Designing a minibinder against a Sphingomonadaceae DUF4826 domain-containing protein

The binder covers a largely helical surface of its target, a DUF4826 domain-containing protein from Sphingomonadaceae. Hydrophobic side chains lie among charged and polar ones there, bordered by strands and loops.

Target sequence: MACFYSAPLAWNPTGVDTDRRWCAKQREQVIAYLSEEGFRAPAVGDWPAWHVTPVVSVWAVESIEHPGAVGWWAVSGDFPTDYIICSGDRNPRQALRDIGDRWGQAAARWLDEKPAEGFQLRNAAHEHELAPLLATRAQLFLDFAADDRNWEQ

Starting 78-residue binder: MKKRRSRFFEKMLKRVKKALDELIKNIIEKAKRGEFKPNNEAVLKMYFKELEFLGDEGVIDVEEQLNKVREKVKKAKQ

Predicted structure:
């Protein structure tokens, strides 16, 4: 069972103001998205488990069944908000890999003008046009997950 | 110029340009403090490729654009 992640982040006073504001906005977007997905008062961490401002943030969402444990990982940034269940010991690195795989498969289906399983945009009218952009985000997530340097403090 | 561009593409292009600008500023500020991280180049590459895809300016030499950012990083570290 994964716990809330609290790894230290590089601190810089000027970068902290921009970073904190961006992260606060991402947190608000995650809460709003999860609420629309049917979560009742989702308990999202106060700070991202992992992030690259202003592109990607990964958020722990508390389990309903096991208070204090991570039940889901949510992602927000310059892409559609999404989430994945925290199965077994799935950590933020693995969440990026698995969401990246999901988006890669969805993008491939959108290019073939087929509906994707497990991922849908709120406005599906642009799926074909968005497919190359989703594919580049998918590859970015895979590249982040593959690079040990992103996960070593 | 005869390219048709949907309103959707125009919004995405504006978003990519804004994201790229913000990322470059962040990279430069971190470089001034000795905090540059390698994952930023992967993000830059993604955005330059998307700028090429979404824009109507033709082919973008992604490596040339990365080199321009690398030179700014070098200057910021001085």
């Amino acid at each position: 069972m994964a716990c809330f992640y609290s790894a230290p982040l590089a601190w810089n006073p000027t970068g902290v103001d921009t970073d904190r504001r961006w992260c606060a906005k991402q947190r608000e977007q995650v809460i709003a998205y999860l609420s629309e997905e049917g979560f009742r008062a989702p308990a999202v961490g106060d700070w991202p488990a992992w992030h690259v401002t202003p592109v990607v943030s990964v958020w722990a969402v508390e389990s309903i069944e096991h208070p204090g444990a991570v039940g889901w990982w949510a992602v927000s940034g310059d892409f559609p908000t999404d989430y994945i269940i925290c199965s077994g010991d799935r950590n933020p690195r693995q969440a990026l890999r698995d969401i990246g795989d999901r988006w890669g498969q969805a993008a491939a289906r959108w290019l073939d003008e087929k509906p994707a399983e497990g991922f849908q945009l709120r406005n599906a009218a642009h799926e074909h046009e968005l497919a190359p952009l989703l594919a580049t985000r998918a590859q970015l997530f895979l590249d982040f997950a593959a690079d040990d340097r992103n996960w070593e403090q | 110029m005869k390219k048709r561009r949907s309103r959707f593409f125009e919004k995405m292009l504006k978003r990519v340009k804004k994201a790229l600008d913000e990322l470059i500023k962040n990279i430069i500020e971190k470089a001034k403090r000795g905090e540059f991280k390698p994952n930023n180049e992967a993000v830059l590459k993604m955005y330059f490729k998307e700028l090429e895809f979404l824009g109507d300016e033709g082919v973008i030499d992604v490596e040339e654009q990365l080199n321009k950012v690398r030179e700014k990083v070098k200057k910021a570290k001085q």

All structures and effects on binding come from computational prediction, not measurement. Each variant is built on the baseline, the best design so far, and compared with it. Replacements are always in the binder.

1. Problem: Does E35K+A42Y weaken the interaction? Solution: No, the predicted interaction is essentially unaffected. Loop position 35 only grazes the target with either charge. On helix 2, A42 brushes target L140, whereas Y42 meets target D143, F144 and D147, hydrogen-bonding to the last. Binder Y47 leaves target V55. The added contacts bring no net gain, and the baseline stays.

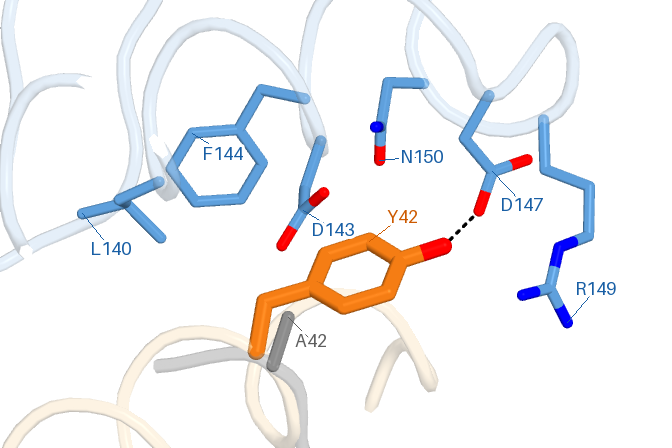
A42Y, with the old side chain gray, the new one orange, and target residues including D143, F144 and D147 blue. Dashes in these pictures mark polar contacts in a single prediction; the text counts only contacts that most of the models share.

2. Problem: Does binding get worse or better with E35F? Solution: Worse, the prediction says. The loop glutamate skims target W11 and N12, while phenylalanine rests on target P13 and T14. Binder N26 and K30 gain polar contacts, but binder E50 loses its packing against target T136, suggesting an unhelpful shift in seating. The replacement is dropped.

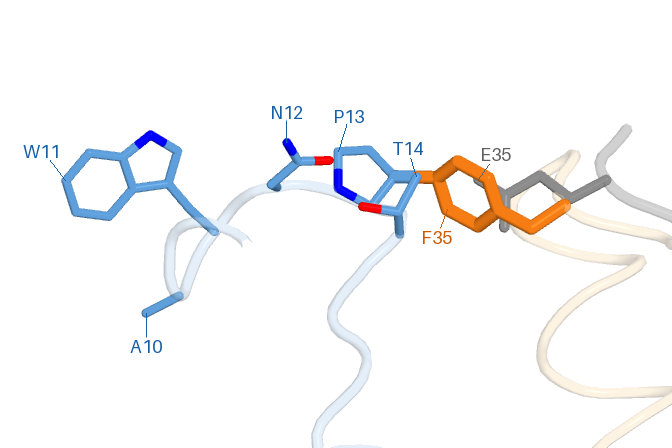
E35F beside target W11, N12, P13 and T14.

3. Problem: Does M12L+Y47L damage the interface? Solution: Yes, modelled binding suffers. Position 12, on helix 1, keeps touching target L133. On helix 2, Y47 lies against target V55 and D78 and hydrogen-bonds to D78, whereas leucine, shorter and lacking a hydroxyl, finds no lasting partner. That loss is the likelier cause, though it is not isolated. Neither replacement is kept.

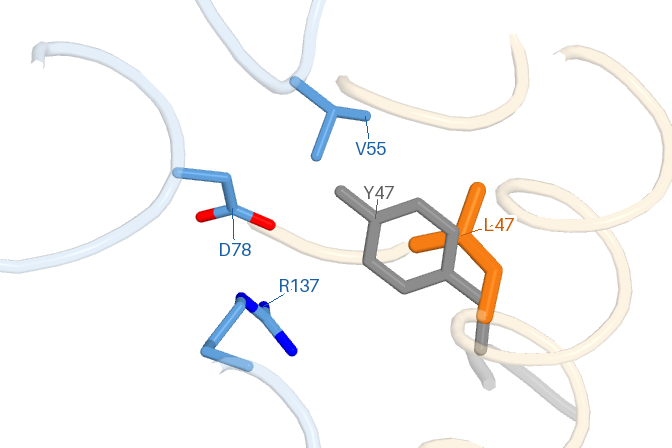
Y47L with target V55, D78 and R137.

4. Problem: Assume R15F+P38D is introduced. Is binding predicted to drop? Solution: Yes, it is predicted to drop sharply. In the baseline, which stands, R15 on helix 1 forms a salt bridge with target D78, and P38 on helix 2 leans on target R149. The variant cannot be placed reliably, so losing the charge pair or proline's rigidity are only possible explanations.

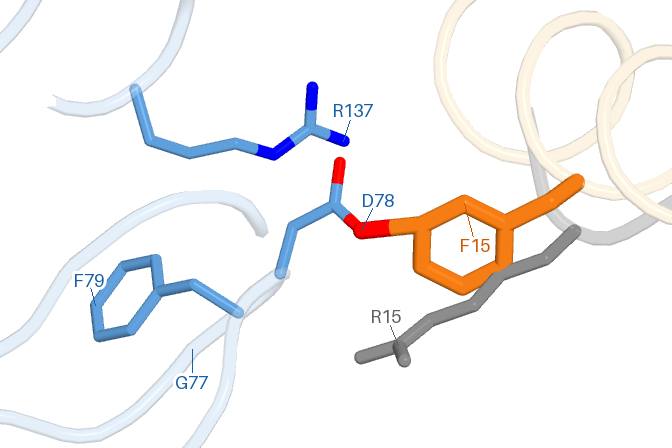
R15F near target D78, F79 and R137.

5. Problem: Does F9V make the binder bind better? Solution: No, predicted binding stays about the same. On helix 1, F9 presses against target E129, which the smaller valine scarcely reaches. The ring seems dispensable, but the baseline is unchanged.

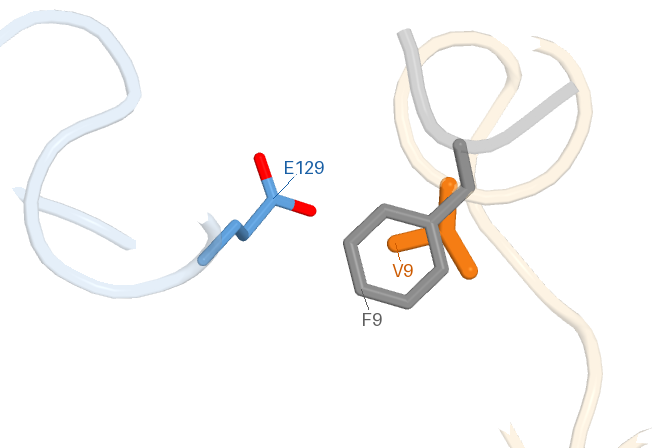
F9V beside target E129.

6. Problem: Is E22Y+Y47L enhancing, neutral or detrimental for affinity? Solution: Detrimental, as computed. E22 on helix 1 only grazes target P54, while binder Y47 hydrogen-bonds to target D78. No dependable arrangement emerges for the variant, which is discarded. A second setback involving Y47L casts suspicion on it without clearing E22Y.

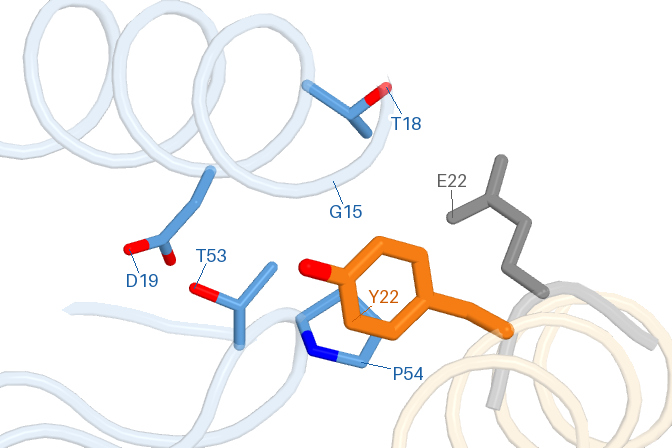
E22Y near target T18, D19, T53 and P54.

7. Problem: Does F8R+R33Q weaken the interaction? Solution: No, the modelled interaction is essentially unaffected. On helix 1, F8 covers target H126, E129 and L130, of which arginine retains only H126. R33 packs against target N12 and hydrogen-bonds to target T14, while glutamine merely brushes that region. The lost contacts appear to matter little, and the baseline stays.

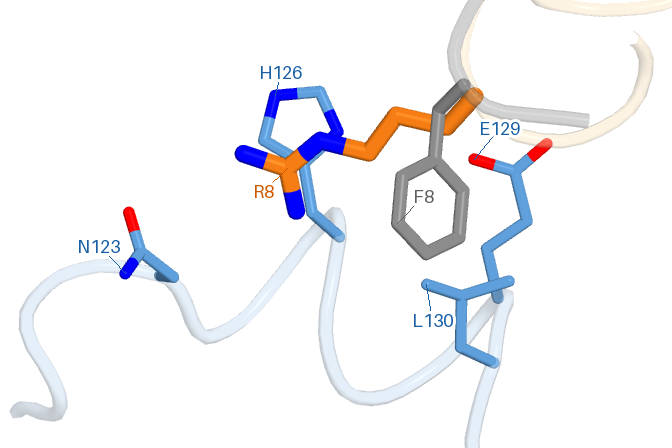
F8R with target H126, E129 and L130.

8. Problem: Is binding worse or better with N39T? Solution: Most likely neither, by prediction. On helix 2, threonine keeps asparagine's packing against target F144 and N150, loses the hydrogen bond to N150 and reaches target V52. Nonpolar contact may offset the missing bond. The baseline keeps N39.

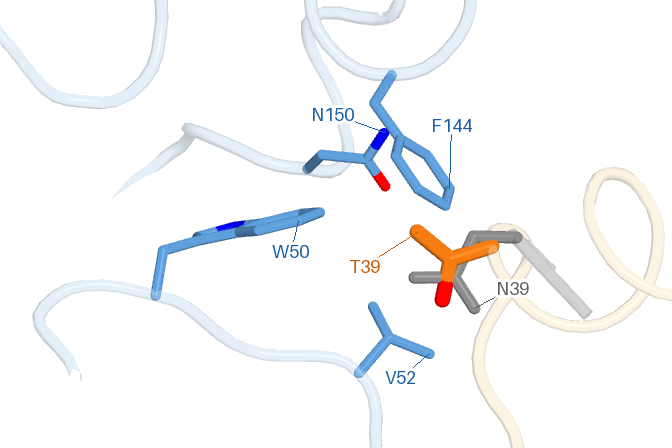
N39T among target W50, V52, F144 and N150.

9. Problem: Would M46F damage the interface? Solution: Yes, binding is expected to suffer. Both side chains reach from helix 2 to target T136, R137 and L140. With phenylalanine, however, binder V43 stops packing against target L140, and binder E50 against target L133 and T136. The rigid ring may prop its neighbours away, and flexible methionine stays.

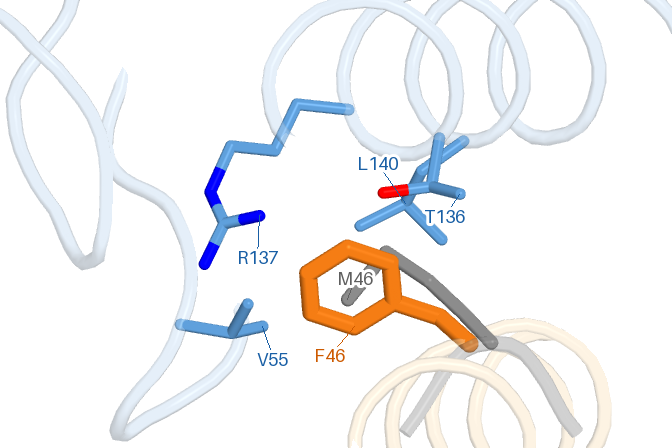
M46F against target T136, R137 and L140.

10. Problem: Suppose E22K+L23F is introduced. Is binding predicted to drop? Solution: No, it is predicted to rise greatly. On helix 1, K22 settles onto target P54, which glutamate hardly touches. F23 keeps leucine's contact with P54 and extends to target V55. Binder N26 also joins P54, while binder Y47 leaves V55. Fuller coverage of this hydrophobic patch plausibly explains the gain, though neither replacement can be credited alone. Both enter the baseline.

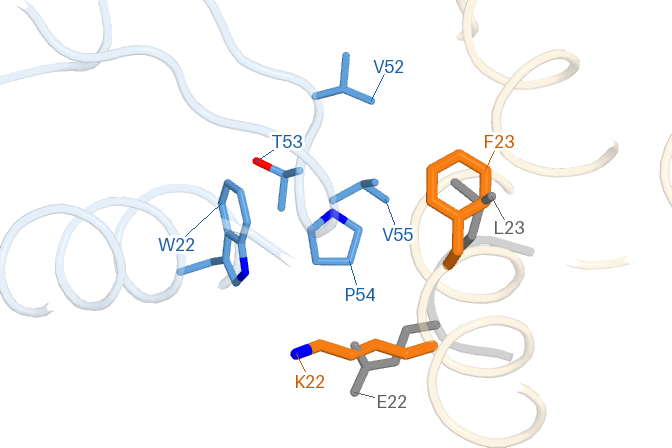
L23F and E22K with target V52, P54 and V55.

11. Problem: Does K30H improve binding? Solution: No, computed binding stays about the same. K30 on helix 1 skims target T53, and histidine has no persistent contact. Binder N26 gains a hydrogen bond to the T53 backbone as binder N39 loses its bond to target N150, perhaps an even trade. Lysine stays.

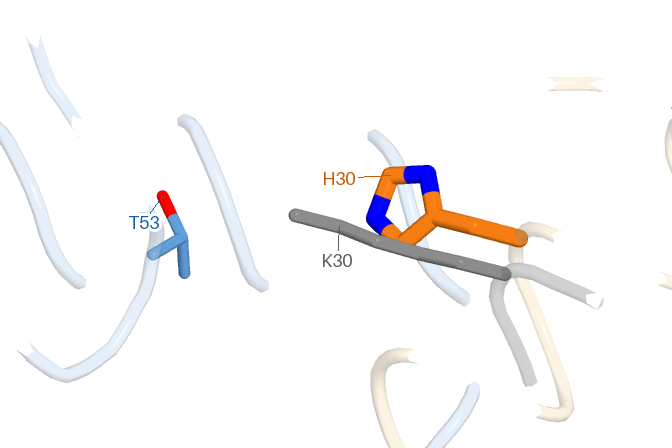
K30H near target T53.

12. Problem: How is the effect of V43S on affinity classified: enhancing, neutral or detrimental? Solution: Strongly detrimental, in the prediction. On helix 2, V43 nestles among target V55, L140 and F144, while serine holds only V55. A small polar side chain probably leaves this hydrophobic hollow underfilled and is costly to bury. Valine is retained.

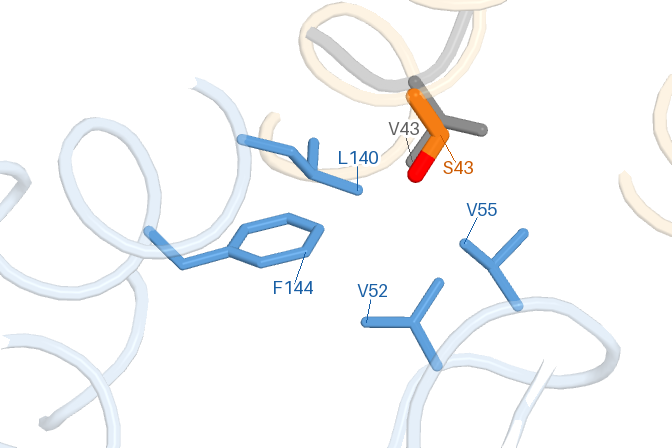
V43S among target V55, L140 and F144.

13. Problem: Does N39A weaken the interaction? Solution: No, the predicted interaction tightens. N39 packs against target F144 and N150 and hydrogen-bonds to N150. Alanine touches target W50 and F144 and bonds to N150 through its backbone. Elsewhere, binder A42 reaches F144, binder F23 trades target P54 for V52, and binder K30 forms a salt bridge with target D19. Being smaller than asparagine or threonine, alanine may let helix 2 sit closer. It joins the baseline.

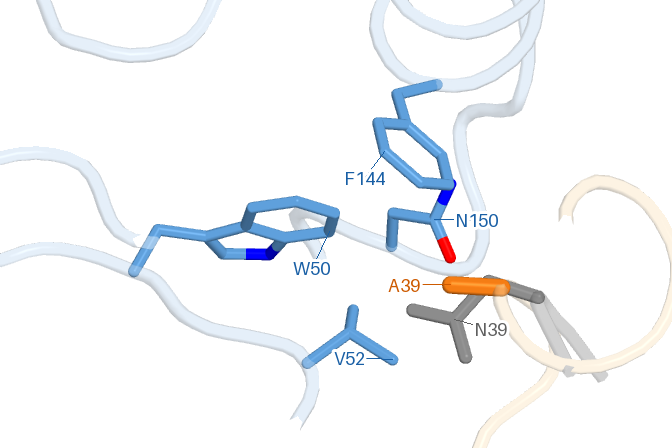
N39A with target W50, V52, F144 and N150.

14. Problem: Does binding get worse or better with F9M+A42Q? Solution: Most likely neither, as modelled. M9 touches target E129, which F9 no longer holds. Q42 keeps alanine's contact with target F144 and adds hydrogen bonds to target D147, N150 and the D143 backbone. As with tyrosine here, such bonds may merely replace bonds to water. Neither replacement is adopted.

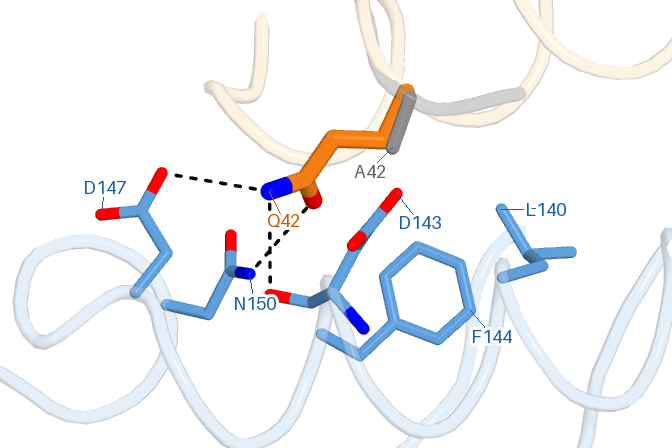
A42Q beside target D143, F144, D147 and N150.

15. Problem: Does F8R+F9M harm the interface? Solution: No, binding is predicted to hold. F8 rests on target E129 and L130, whereas R8 forms a salt bridge with E129 and a hydrogen bond to target H126. M9 again reaches E129. This end of helix 1 seems tolerant of varied chemistry, and the baseline stands.

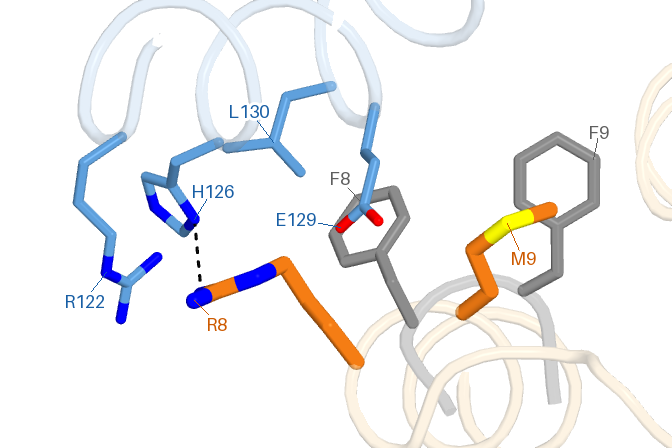
F8R and F9M with target H126, E129 and L130.

16. Problem: Does E10K make the binder bind better? Solution: No, predicted binding is about level. Neither side chain at this helix 1 position steadily touches the target, which probably explains why reversing the charge matters so little. Glutamate stays.

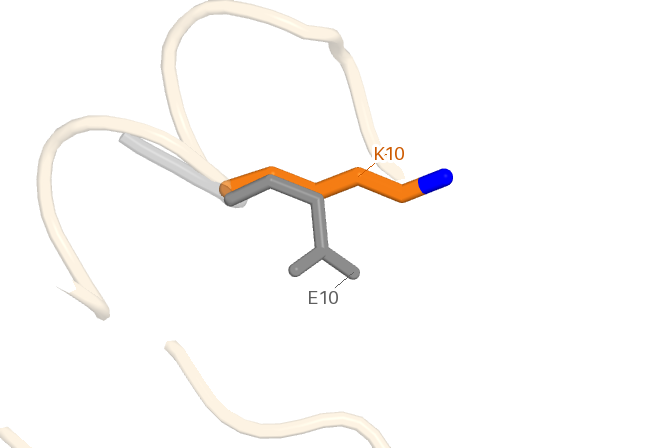
E10K, with no target residue close enough to draw.

17. Problem: Assume R33L+E50V is introduced. Is binding predicted to drop? Solution: Yes, it is predicted to fall steeply. Binder R33 now only brushes target N12 and G15. E50 on helix 2 lies against target L133 and T136, hydrogen-bonds to T136 and forms a salt bridge with target R137. Valine can make neither polar bond, so E50V is the likelier cause, but it is not tested alone and the variant has no trustworthy placement. The baseline stays.

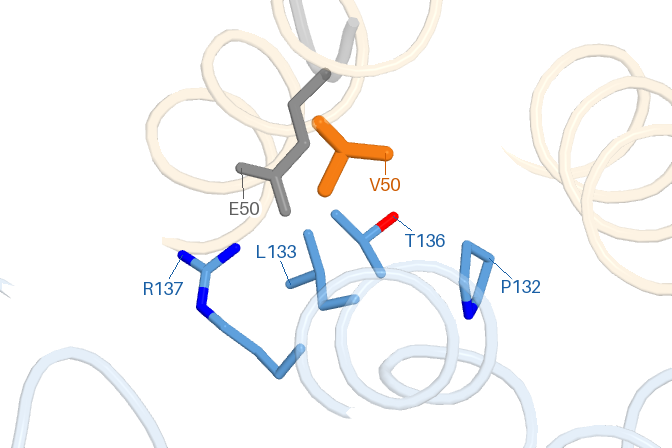
E50V near target L133, T136 and R137.

The best design carries E22K+L23F+N39A. It has a confidently modelled interface and is predicted to bind far better than the start.

Final sequence: MKKRRSRFFEKMLKRVKKALDKFIKNIIEKAKRGEFKPANEAVLKMYFKELEFLGDEGVIDVEEQLNKVREKVKKAKQ

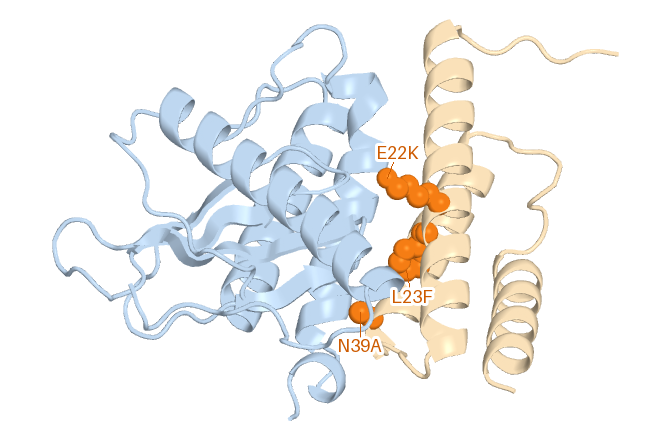
The final complex, with the target pale blue, the binder pale orange and the side chains that differ from the start as orange spheres.

For this target, the predictions favor close hydrophobic coverage of the patch around its V52, P54, V55 and F144. On the binder, that means K22 together with aromatic F23, a small alanine at 39 and nonpolar valine at 43. Along the target's helix they favor the binder's flexible M46 and probably its acidic E50, facing target T136 and R137. Binder Y47, hydrogen-bonded to target D78, also seems worth keeping, although the evidence for 47 and 50 comes from paired replacements.

The predictions argue against serine at binder position 43, phenylalanine at 35 or 46, and the combination R15F+P38D. The replacements tried at 8, 9, 10, 30 and 42 leave predicted binding about level, even where they add contacts.